# Reading a Binding Surface on Archaeal Translation Initiation Factor 5A

## The surface and the starting binder

The surface covered here is a patch of neighbouring strands and loops on translation initiation factor 5A from Archaea. It mixes greasy, polar and acidic side chains. The binder is an antibody Fv, a heavy and a light variable domain.

Target sequence: MGWQEAEVRELKVGRYMMVDETPCKIMEINLSKPGKHGEAKARIVAIGIFDNQKKSVVFPVKHKVKVPIIEKKNAQVLSVANNEAQLMDSETYETFVLPLEPDQIDKVKPGTEVSYWEAMGTRRIMLQN

Starting binder sequence: VH: QVQLVQSGAEVKKPGASVKVSCKASGYTFTDYLMHWVRQAPGQGLEWIGKIRPSSGSTHFNQKFEDRATLTVDRSTSTVYMELSSLRSEDTAVYYCAKPYGLAFAYWGQGTTVTVSS VL: DIQMTQSPSSLSASVGDRVTITCRTSGNIRGFLAWYQQKPGKAPKLLIYNADNLFDAVPSRFSGSGSGTDYTLTISSLQPEDFATYYCQHGTRSPPTFGGGTKVEIK

Co-folded model of the target and the binder:
């Protein structure tokens, strides 16, 4: 399975969690306790790893969430056309196509080896500067 | 312009080792794998292995796995190929090559290794 | 390992002839076939990649075709500088392998 269970109180900024079935990086955690008889709650701000969308959720600190398993892999660039790269995983030889972000277009060329991240069946090229 | 410059010819006896260098220039050295291919006299081409210069990670043709070693010096943009326990059938021209997709677009000039009694 | 079988192993041709060289593979390489030209004492020179894509600065008289396990290199009008040995190659799994070569000689 591509995730592990954790309680919200175990989460830390810079780590990962699932929000609405989307793998996200945790950017902020703010704790609060509503009144003397309320359970402590965490307000979490996170950004989707693959879509860059900001998400905000509130959970009790004992609430359980999914923590995605993120795989960091390498691929060889086979071709580039229409702002897409055809890639082959360096270990498995599986081929697939990923879109290039504007800052990747000049750096991703046929014959380069690039890093990509995979979580929950979604992939993204992750260039290191 | 992309250039791969290899070390000079070697004459070795059976059982010895040889170490061939390949110095790269004209591109970002750590962005591309470096491959090694050999060609025996009058024969076809045979892939030896590859190295990822950014990490030093290697992968070899099973035929050479117990005798071949690839290393890298990132400060000089140089890859080294060492082949041990040499036999007469290891007599060949050895090439380093830079990939383009799954093909090899740029080659070193070749290093002749002769193994004879 | 994927076996690469070229035919013919050699041929004689005249300047201006159309030359066709075939490469058959023992497994499907999904169109990821390269062709090389090699002259004596020199490293191979990439001509065609991905079956039919001409590499930079290669003359348009060279063309490639094929899919699956059957591939062809064609020289539409042979020139004096084209007398060489030609190799096919795949890299779709480890190890990458090359064909045995086709020597093109002047008649």
């Amino acid at each position: 399975m591509g995730w592990q269970e954790a309680e919200v109180r175990e989460l830390k900024v810079g780590r990962y969690m699932m929000v609405d079935e989307t793998p996200c990086k945790i950017m902020e955690i703010n704790l609060s306790k509503p009144g003397k008889h309320g359970e402590a709650k965490a307000r979490i701000v996170a950004i989707g790893i693959f879509d860059n969308q900001k998400k905000s959720v509130v959970f009790p600190v004992k609430h359980k969430v999914k923590v995605p398993i993120i795989e960091k892999k390498n691929a060889q660039v086979l071709s580039v056309a229409n702002n897409e790269a055809q890639l082959m995983d360096s270990e498995t030889y599986e081929t697939f196509v990923l879109p290039l972000e504007p800052d990747q277009i000049d750096k991703v060329k046929p014959g380069t080896e690039v890093s990509y991240w995979e979580a929950m069946g979604t992939r993204r090229i992750m260039l290191q500067n | 312009q992309v250039q791969l410059v290899q070390s000079g010819a070697e004459v070795k006896k059976p059982g010895a080792s040889v170490k061939v260098s390949c110095k790269a220039s004209g591109y970002t050295f750590t962005d591309y794998l470096m491959h090694w291919v050999r060609q025996a006299p009058g024969q076809g081409l045979e892939w030896i292995g590859k190295i990822r210069p950014s990490s030093g990670s290697t992968h070899f043709n099973q035929k050479f796995e117990d005798r071949a070693t690839l290393t890298v010096d990132r400060s000089t943009s140089t890859v080294y190929m060492e082949l041990s326990s040499l036999r007469s059938e290891d007599t060949a021209v050895y090439y380093c090559a830079k990939p383009y997709g799954l093909a090899f677009a740029y080659w070193g000039q070749g290093t002749t290794v002769t193994v004879s009694s | 390992d994927i076996q690469m079988t070229q035919s013919p192993s050699s041929l004689s041709a005249s300047v201006g002839d159309r030359v066709t060289i075939t490469c058959r593979t023992s497994g499907n390489i999904r169109g990821f076939l390269a062709w090389y030209q090699q002259k004596p004492g020199k490293a191979p020179k990439l001509l065609i990649y991905n079956a039919d894509n001409l590499f930079d600065a290669v003359p348009s008289r060279f063309s490639g075709s094929g899919s699956g396990t059957d591939y062809t290199l064609t020289i539409s009008s042979l020139q004096p500088e084209d007398f060489a040995t030609y190799y096919c190659q795949h890299g779709t799994r480890s190890p990458p392998t090359f064909g045995g070569g086709t020597k093109v000689e002047i008649k």

Binder residues carry the prefix H: or L: for their chain and are numbered sequentially along it; residues without a prefix belong to the target. Every structure and every effect on binding below is a model's reasonable estimate, computed and never measured.

In the starting model, the heavy chain covers one side of the patch. H:Asp31 pairs backbone to backbone with Glu113, H:Tyr32 lies against Gly111 and Thr112, and H:Leu33 rests on Gln76 and Glu113. H:Arg52 forms a salt bridge with Glu113, H:Tyr100 covers Pro110, and H:Leu102 fits against Leu78 and Met88. On the light chain, L:Arg30 hydrogen-bonds to Thr95, L:Phe32 contacts Leu78 and Gln86, and the backbone of L:Ser94 hydrogen-bonds to Tyr93.

Each mutant below is compared with the running best, which at first is this starting design.

## L:R30H and L:G91I

Where does the L:R30H, L:G91I mutant land relative to the running best?

Prediction: Far below it. The running best stays as it was.

L:Arg30, in the first light-chain loop, hydrogen-bonds to target Thr95. L:Gly91, in the third, only grazes Met88. With both substitutions, the model finds no reliable placement for the binder. Histidine is shorter than arginine and usually uncharged, so the bond to Thr95 may be lost, but the pair does not show which substitution does the harm.

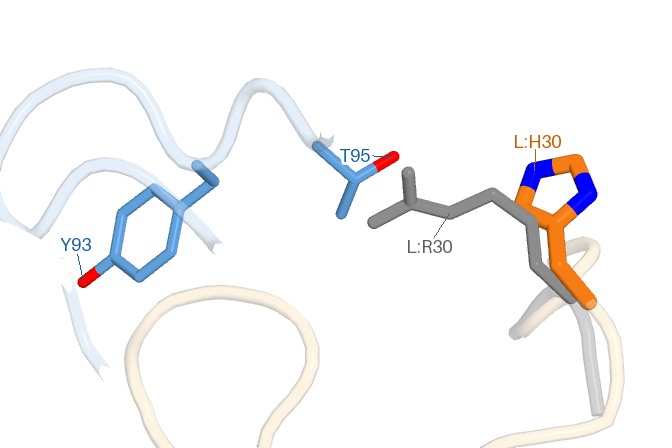
L:R30H laid onto the earlier design's pose, with the old side chain gray, the new one orange, and target Tyr93 and Thr95 blue. The close-ups each come from a single predicted structure, whose polar contacts are dashed; the text follows the consensus of the predictions, so the two can differ.

## H:R52T and L:G91I

Report the expected binding outcome of H:R52T with L:G91I relative to the running best.

Prediction: Likely impaired, plainly so. Neither substitution is carried forward.

H:Arg52, in the second heavy-chain loop, packs on target Glu113 and forms a salt bridge with it. Threonine is uncharged and cannot replace that bridge, a likely part of the loss. L:Ile91 is present again, so the blame stays shared, and the mutant's pose is too uncertain to show new contacts.

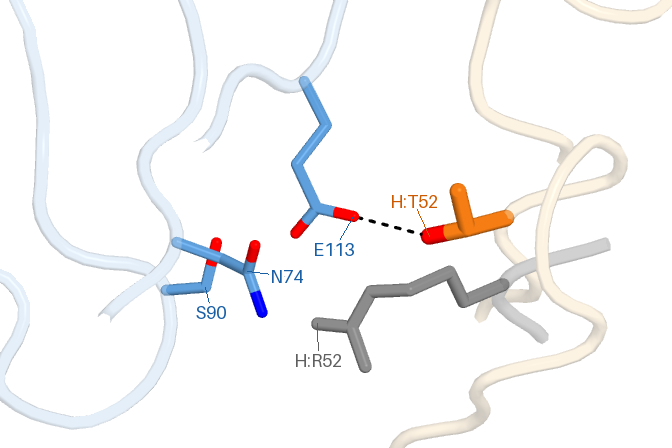
H:R52T beside target Asn74, Ser90 and Glu113.

## H:R52G and L:G91Q

Should H:R52G with L:G91Q be avoided?

Prediction: Yes, predicted binding drops, again plainly. The running best is unchanged.

Glycine removes the whole H:Arg52 side chain, and with it the positive charge facing Glu113. That loss is common to both substitutions tried at this position and may explain part of each result. L:Gln91 is polar where L:Ile91 was greasy, yet its own effect remains hidden because the two changes came together. The interface is not confidently modelled.

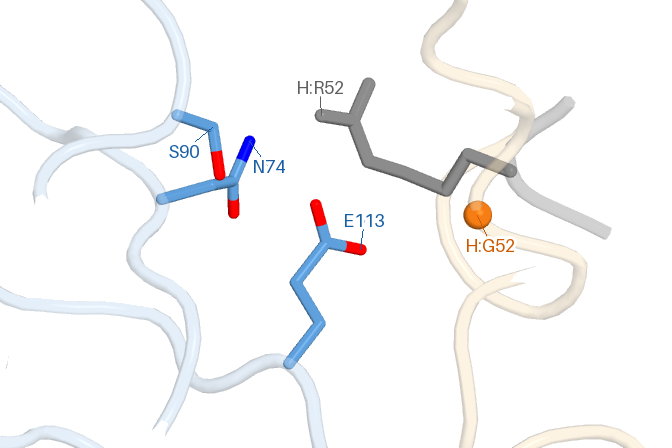
H:R52G beside target Asn74, Ser90 and Glu113.

## H:L102G

Where does the H:L102G mutant land relative to the running best?

Prediction: Far below it. H:Leu102 is kept.

This substitution stands alone, so the result belongs to it. H:Leu102 sits in the third heavy-chain loop and packs against target Leu78 and Met88. Glycine has no side chain to fill that greasy contact, which probably accounts for the loss. The model no longer gives a dependable pose.

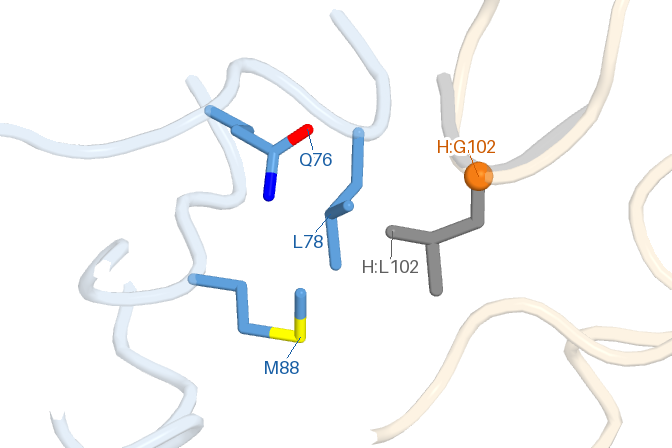
H:L102G laid onto the earlier design's pose, with target Gln76, Leu78 and Met88.

## H:Y32V and L:R93F

Report the expected binding outcome of H:Y32V with L:R93F relative to the running best.

Prediction: Likely impaired, by a large margin. The running best stays in place.

H:Tyr32, in the first heavy-chain loop, lies on target Gly111 and Thr112. Valine is smaller and lacks the aromatic ring, so it probably covers them less well. L:Arg93, in the third light-chain loop, makes only slight contact with Tyr93; the effect of phenylalanine there cannot be separated out. No trustworthy arrangement emerges for the pair.

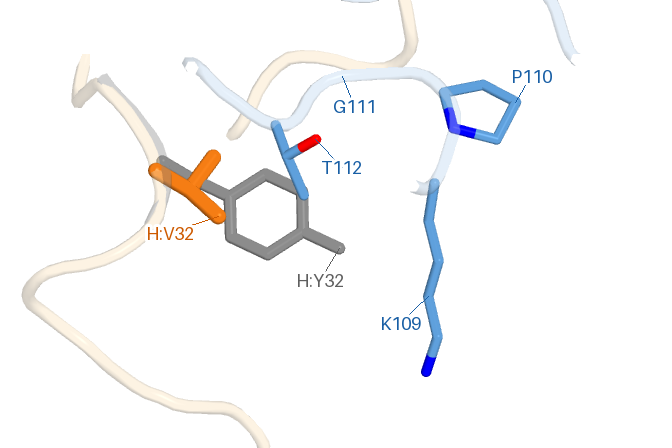
H:Y32V laid onto the earlier design's pose, with target Lys109, Pro110, Gly111 and Thr112.

## L:I29V, L:G31S and L:T92Y

Should L:I29V, L:G31S and L:T92Y be avoided together?

Prediction: Yes, predicted binding drops sharply. None of the three is carried forward.

L:Ile29 and L:Gly31, in the first light-chain loop, have no steady contact with the target. L:Thr92, in the third, lightly touches Met88 and Tyr93. These contacts are too slight to explain so large a drop. Tyrosine's extra bulk at 92 may matter, but it is not tested alone, and the mutant's own pose is unreliable.

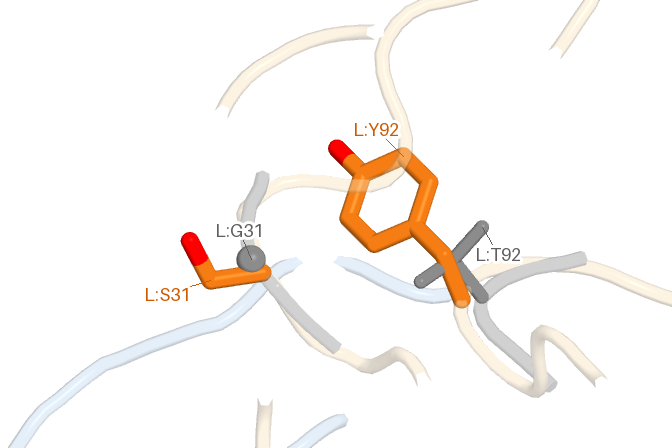
L:T92Y and L:G31S laid onto the earlier design's pose, with no target residue close enough to be drawn.

## H:G101A and L:T92A

Where does the H:G101A, L:T92A mutant land relative to the running best?

Prediction: Above it. Both substitutions enter the new running best.

H:Gly101, in the third heavy-chain loop, at first only skims Val77, Leu78, Pro110 and Gly111. As alanine it packs on Leu78, plausibly because its small methyl group suits a greasy neighbour. L:Ala92 keeps the same faint contacts with Met88 and Tyr93 that threonine had. Elsewhere, H:Tyr32 gains a hydrogen bond to Thr112, and L:Phe32 now packs on Met88 and Thr95. The gain belongs to the pair, since neither change is tested alone.

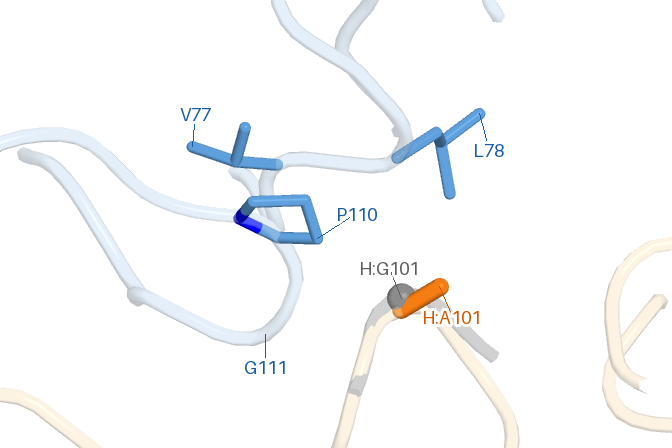
H:G101A with target Val77, Leu78, Pro110 and Gly111.

## H:Y32L and L:S94E

Report the expected binding outcome of H:Y32L with L:S94E relative to the running best.

Prediction: Likely impaired, and severely. H:Tyr32 and L:Ser94 remain.

H:Tyr32 packs on target Gly111 and Thr112 and hydrogen-bonds to Thr112. Leucine loses all of this and merely brushes Asn74. It has neither an aromatic ring nor a hydroxyl, a likely reason for the loss. L:Glu94, in the third light-chain loop, still packs on Tyr93 as serine did. The backbone pairing of H:Asp31 with Glu113 and the packing of H:Ala101 on Leu78 also disappear, while H:Leu102 gains contact with Gln76. The share due to L:S94E is unknown.

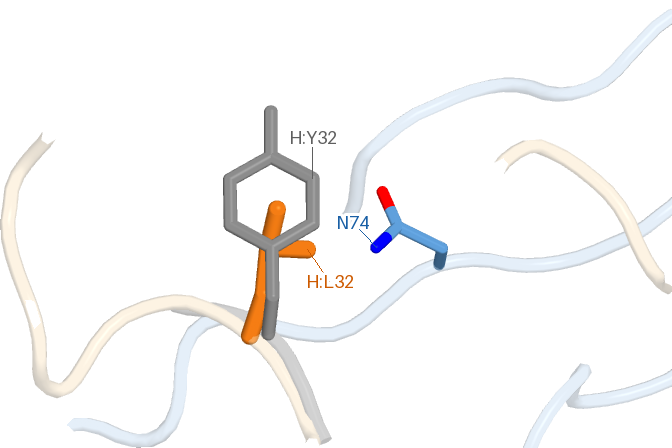
H:Y32L with the old binder laid onto the new pose, and target Asn74.

## H:D31S, L:G91D and L:R93G

Should H:D31S, L:G91D and L:R93G be avoided together?

Prediction: No, the trio improves predicted binding. All three join the running best.

H:Ser31, in the first heavy-chain loop, keeps the backbone pairing with target Glu113. Losing aspartate's negative charge near that acidic residue may help. In the third light-chain loop, L:Asp91 still just reaches Met88 and L:Gly93 still just reaches Tyr93. H:Ala101 gains a backbone-to-backbone hydrogen bond with Pro110, and H:Leu102 gains packing on Gln76. No single substitution can claim the improvement.

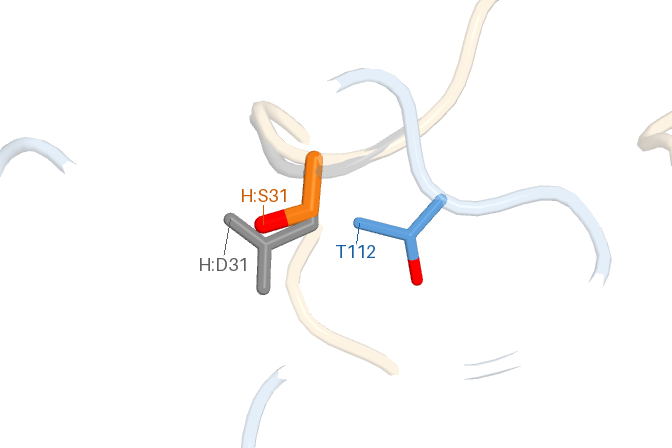
H:D31S with target Thr112.

## H:K50R and L:G93S

Where does the H:K50R, L:G93S mutant land relative to the running best?

Prediction: About on par. The running best is kept without these changes.

H:Lys50, in the second heavy-chain loop, has slight contact with target Ser90 and Tyr93. Arginine hydrogen-bonds to the backbone of Ser90 and forms a salt bridge with Glu91. L:Ser93 touches Tyr93 as lightly as glycine did. The new polar contacts bring no clear predicted gain, and the model does not show why.

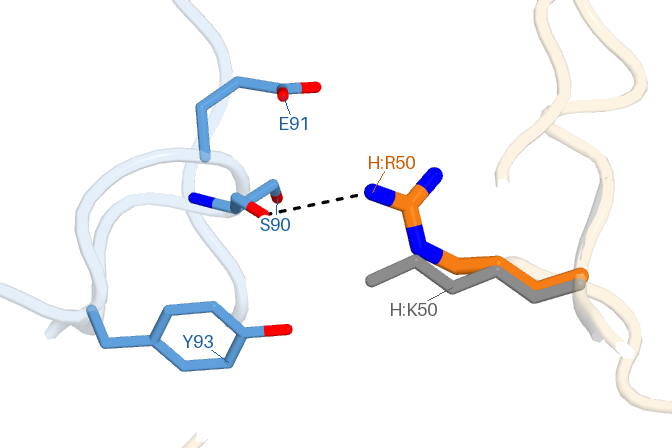
H:K50R with target Ser90, Glu91 and Tyr93.

## H:L33S, L:G93L and L:S94F

Report the expected binding outcome of H:L33S with L:G93L and L:S94F relative to the running best.

Prediction: Likely impaired, to a large degree. None of the three is adopted.

H:Leu33, in the first heavy-chain loop, packs on target Gln76 and Glu113. Serine is smaller and polar, so it probably gives up much of that packing. In the third light-chain loop, L:Gly93 barely meets Tyr93, whereas L:Ser94 packs on it. With all three changed, the binding pose is not settled and the harm cannot be assigned.

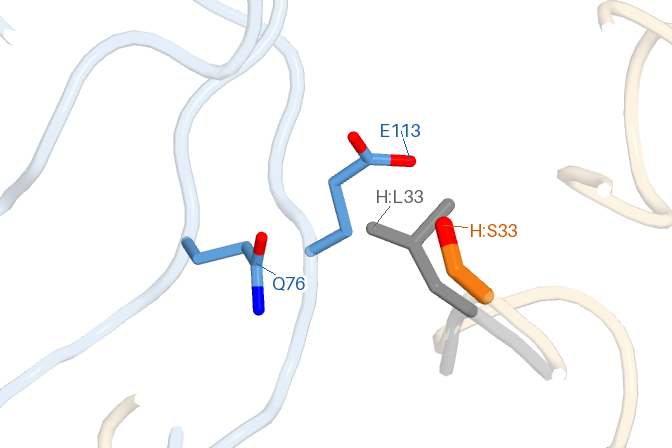
H:L33S laid onto the earlier design's pose, with target Gln76 and Glu113.

## H:Y32I, H:Y100W and H:L102I

Should H:Y32I, H:Y100W and H:L102I be avoided together?

Prediction: Yes, predicted binding falls steeply. The running best is untouched.

All three residues already work at the interface. H:Tyr32 packs on target Gly111 and Thr112 and bonds to Thr112; in the third heavy-chain loop, H:Tyr100 covers Pro110 and H:Leu102 packs on Gln76, Leu78 and Met88. Isoleucine at 32 lacks both ring and hydroxyl, a plausible contributor. The other two changes are milder in character, but nothing here separates them, and the pose is left unresolved.

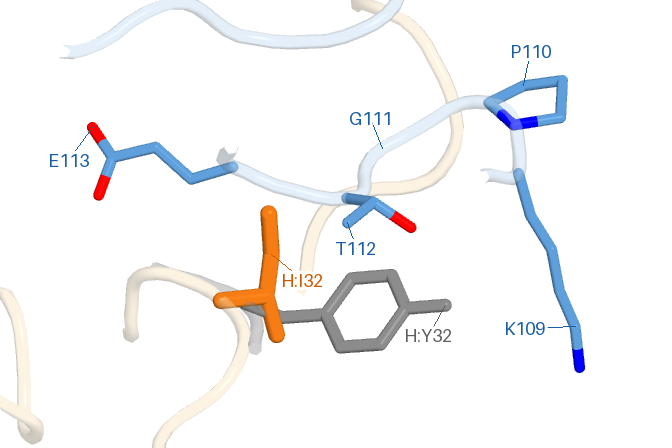
H:Y32I laid onto the earlier design's pose, with target Lys109, Pro110, Gly111, Thr112 and Glu113.

## H:A101G, L:A92Y and L:G93R

Where does the H:A101G, L:A92Y, L:G93R mutant land relative to the running best?

Prediction: Far below it. H:Ala101, L:Ala92 and L:Gly93 all stay.

H:Ala101 packs on target Leu78 and pairs through its backbone with Pro110. Glycine takes away the methyl group that touches Leu78. L:Ala92 and L:Gly93 contact Tyr93 only faintly, and both become much larger. That added bulk may be hard to fit, but the three effects are tangled and the resulting pose is doubtful.

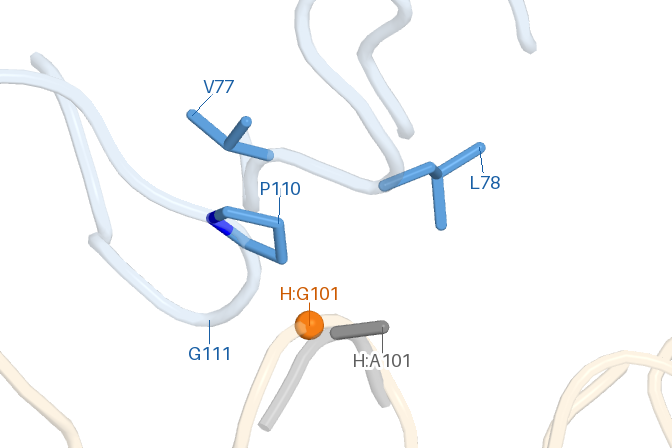
H:A101G laid onto the earlier design's pose, with target Val77, Leu78, Pro110 and Gly111.

## H:Y32W

Report the expected binding outcome of H:Y32W relative to the running best.

Prediction: Likely impaired, by a wide margin. H:Tyr32 is retained.

Here the substitution at 32 is alone. Tryptophan keeps an aromatic surface but is larger and lacks tyrosine's hydroxyl, which may cost the hydrogen bond to target Thr112 and disturb the packing on Gly111 and Thr112. The model offers no dependable pose to confirm this.

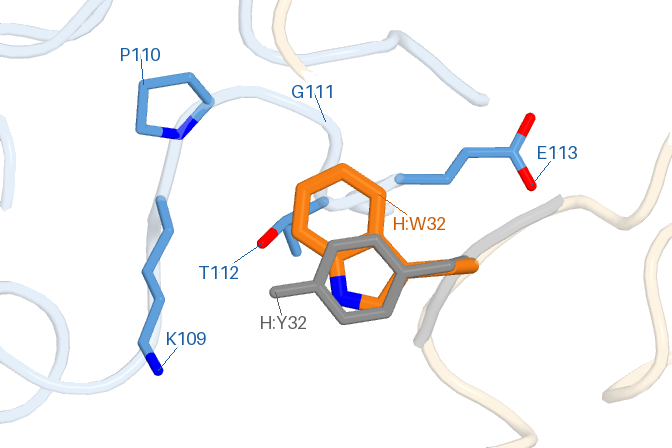
H:Y32W laid onto the earlier design's pose, with target Lys109, Pro110, Gly111, Thr112 and Glu113.

## L:S94F

Should L:S94F be avoided?

Prediction: No, it improves predicted binding. It becomes part of the new running best.

L:Ser94 packs on target Tyr93, and so does L:Phe94. The larger aromatic side chain probably offers Tyr93 a better greasy partner. L:Asn50, in the second light-chain loop, also gains a hydrogen bond to the backbone of Leu78. As a lone substitution, L:S94F earns the predicted gain in this background.

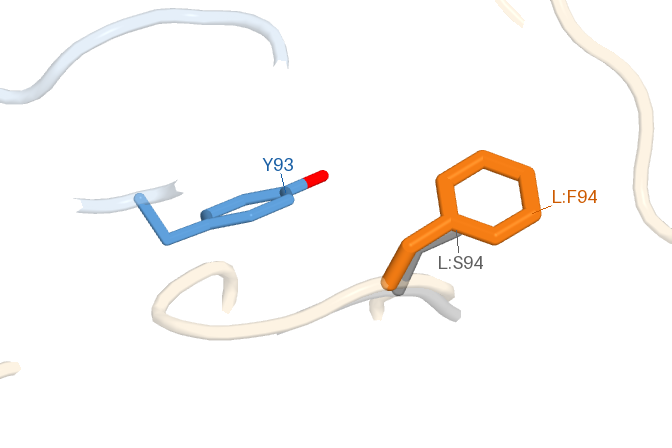
L:S94F with target Tyr93.

## The overall best design

The last running best is the best overall, and its predicted binding is far better than the starting design's. It combines H:D31S, H:G101A, L:G91D, L:T92A, L:R93G and L:S94F.

Final binder sequence: VH: QVQLVQSGAEVKKPGASVKVSCKASGYTFTSYLMHWVRQAPGQGLEWIGKIRPSSGSTHFNQKFEDRATLTVDRSTSTVYMELSSLRSEDTAVYYCAKPYALAFAYWGQGTTVTVSS VL: DIQMTQSPSSLSASVGDRVTITCRTSGNIRGFLAWYQQKPGKAPKLLIYNADNLFDAVPSRFSGSGSGTDYTLTISSLQPEDFATYYCQHDAGFPPTFGGGTKVEIK

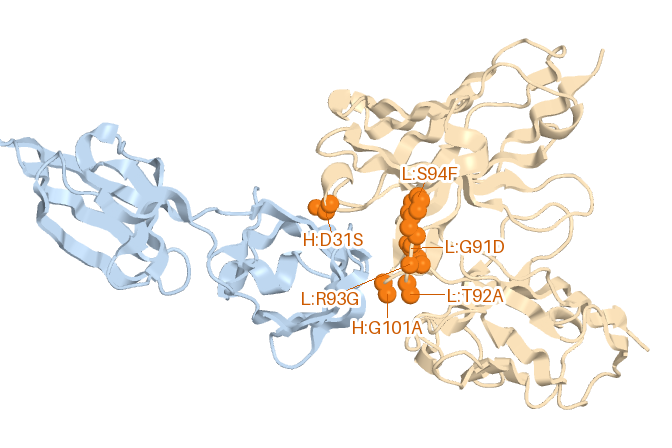
The whole final complex, with the target pale blue, the binder pale orange, and the side chains that differ from the start as orange spheres.

## What this target wants from a binder

The predictions favor tyrosine at H:32, against Gly111 and Thr112. Valine, leucine, isoleucine and tryptophan all fare far worse there, and tryptophan does so alone. They favor leucine at H:102 for the greasy contact with Leu78 and Met88: glycine fails by itself, while isoleucine is tested only in company.

An arginine at H:52 suits acidic Glu113, and both uncharged replacements do worse, though always alongside a change at L:91. Keeping leucine at H:33 and arginine at L:30 also looks prudent, with the same caution about combined changes. A small alanine at H:101 appears in a favorable pair, and serine at H:31 in a favorable trio.

On the light chain, an aromatic residue at L:94 is favored against Tyr93. Small residues at L:92 and L:93 accompany the gains, and tyrosine at L:92 appears in two poor combinations, so bulk there is best avoided until tested alone. At L:91, aspartate is tolerated within a successful trio, while isoleucine and glutamine appear only in losing pairs. Finally, H:K50R with L:G93S is a reminder that added polar contacts need not improve predicted binding.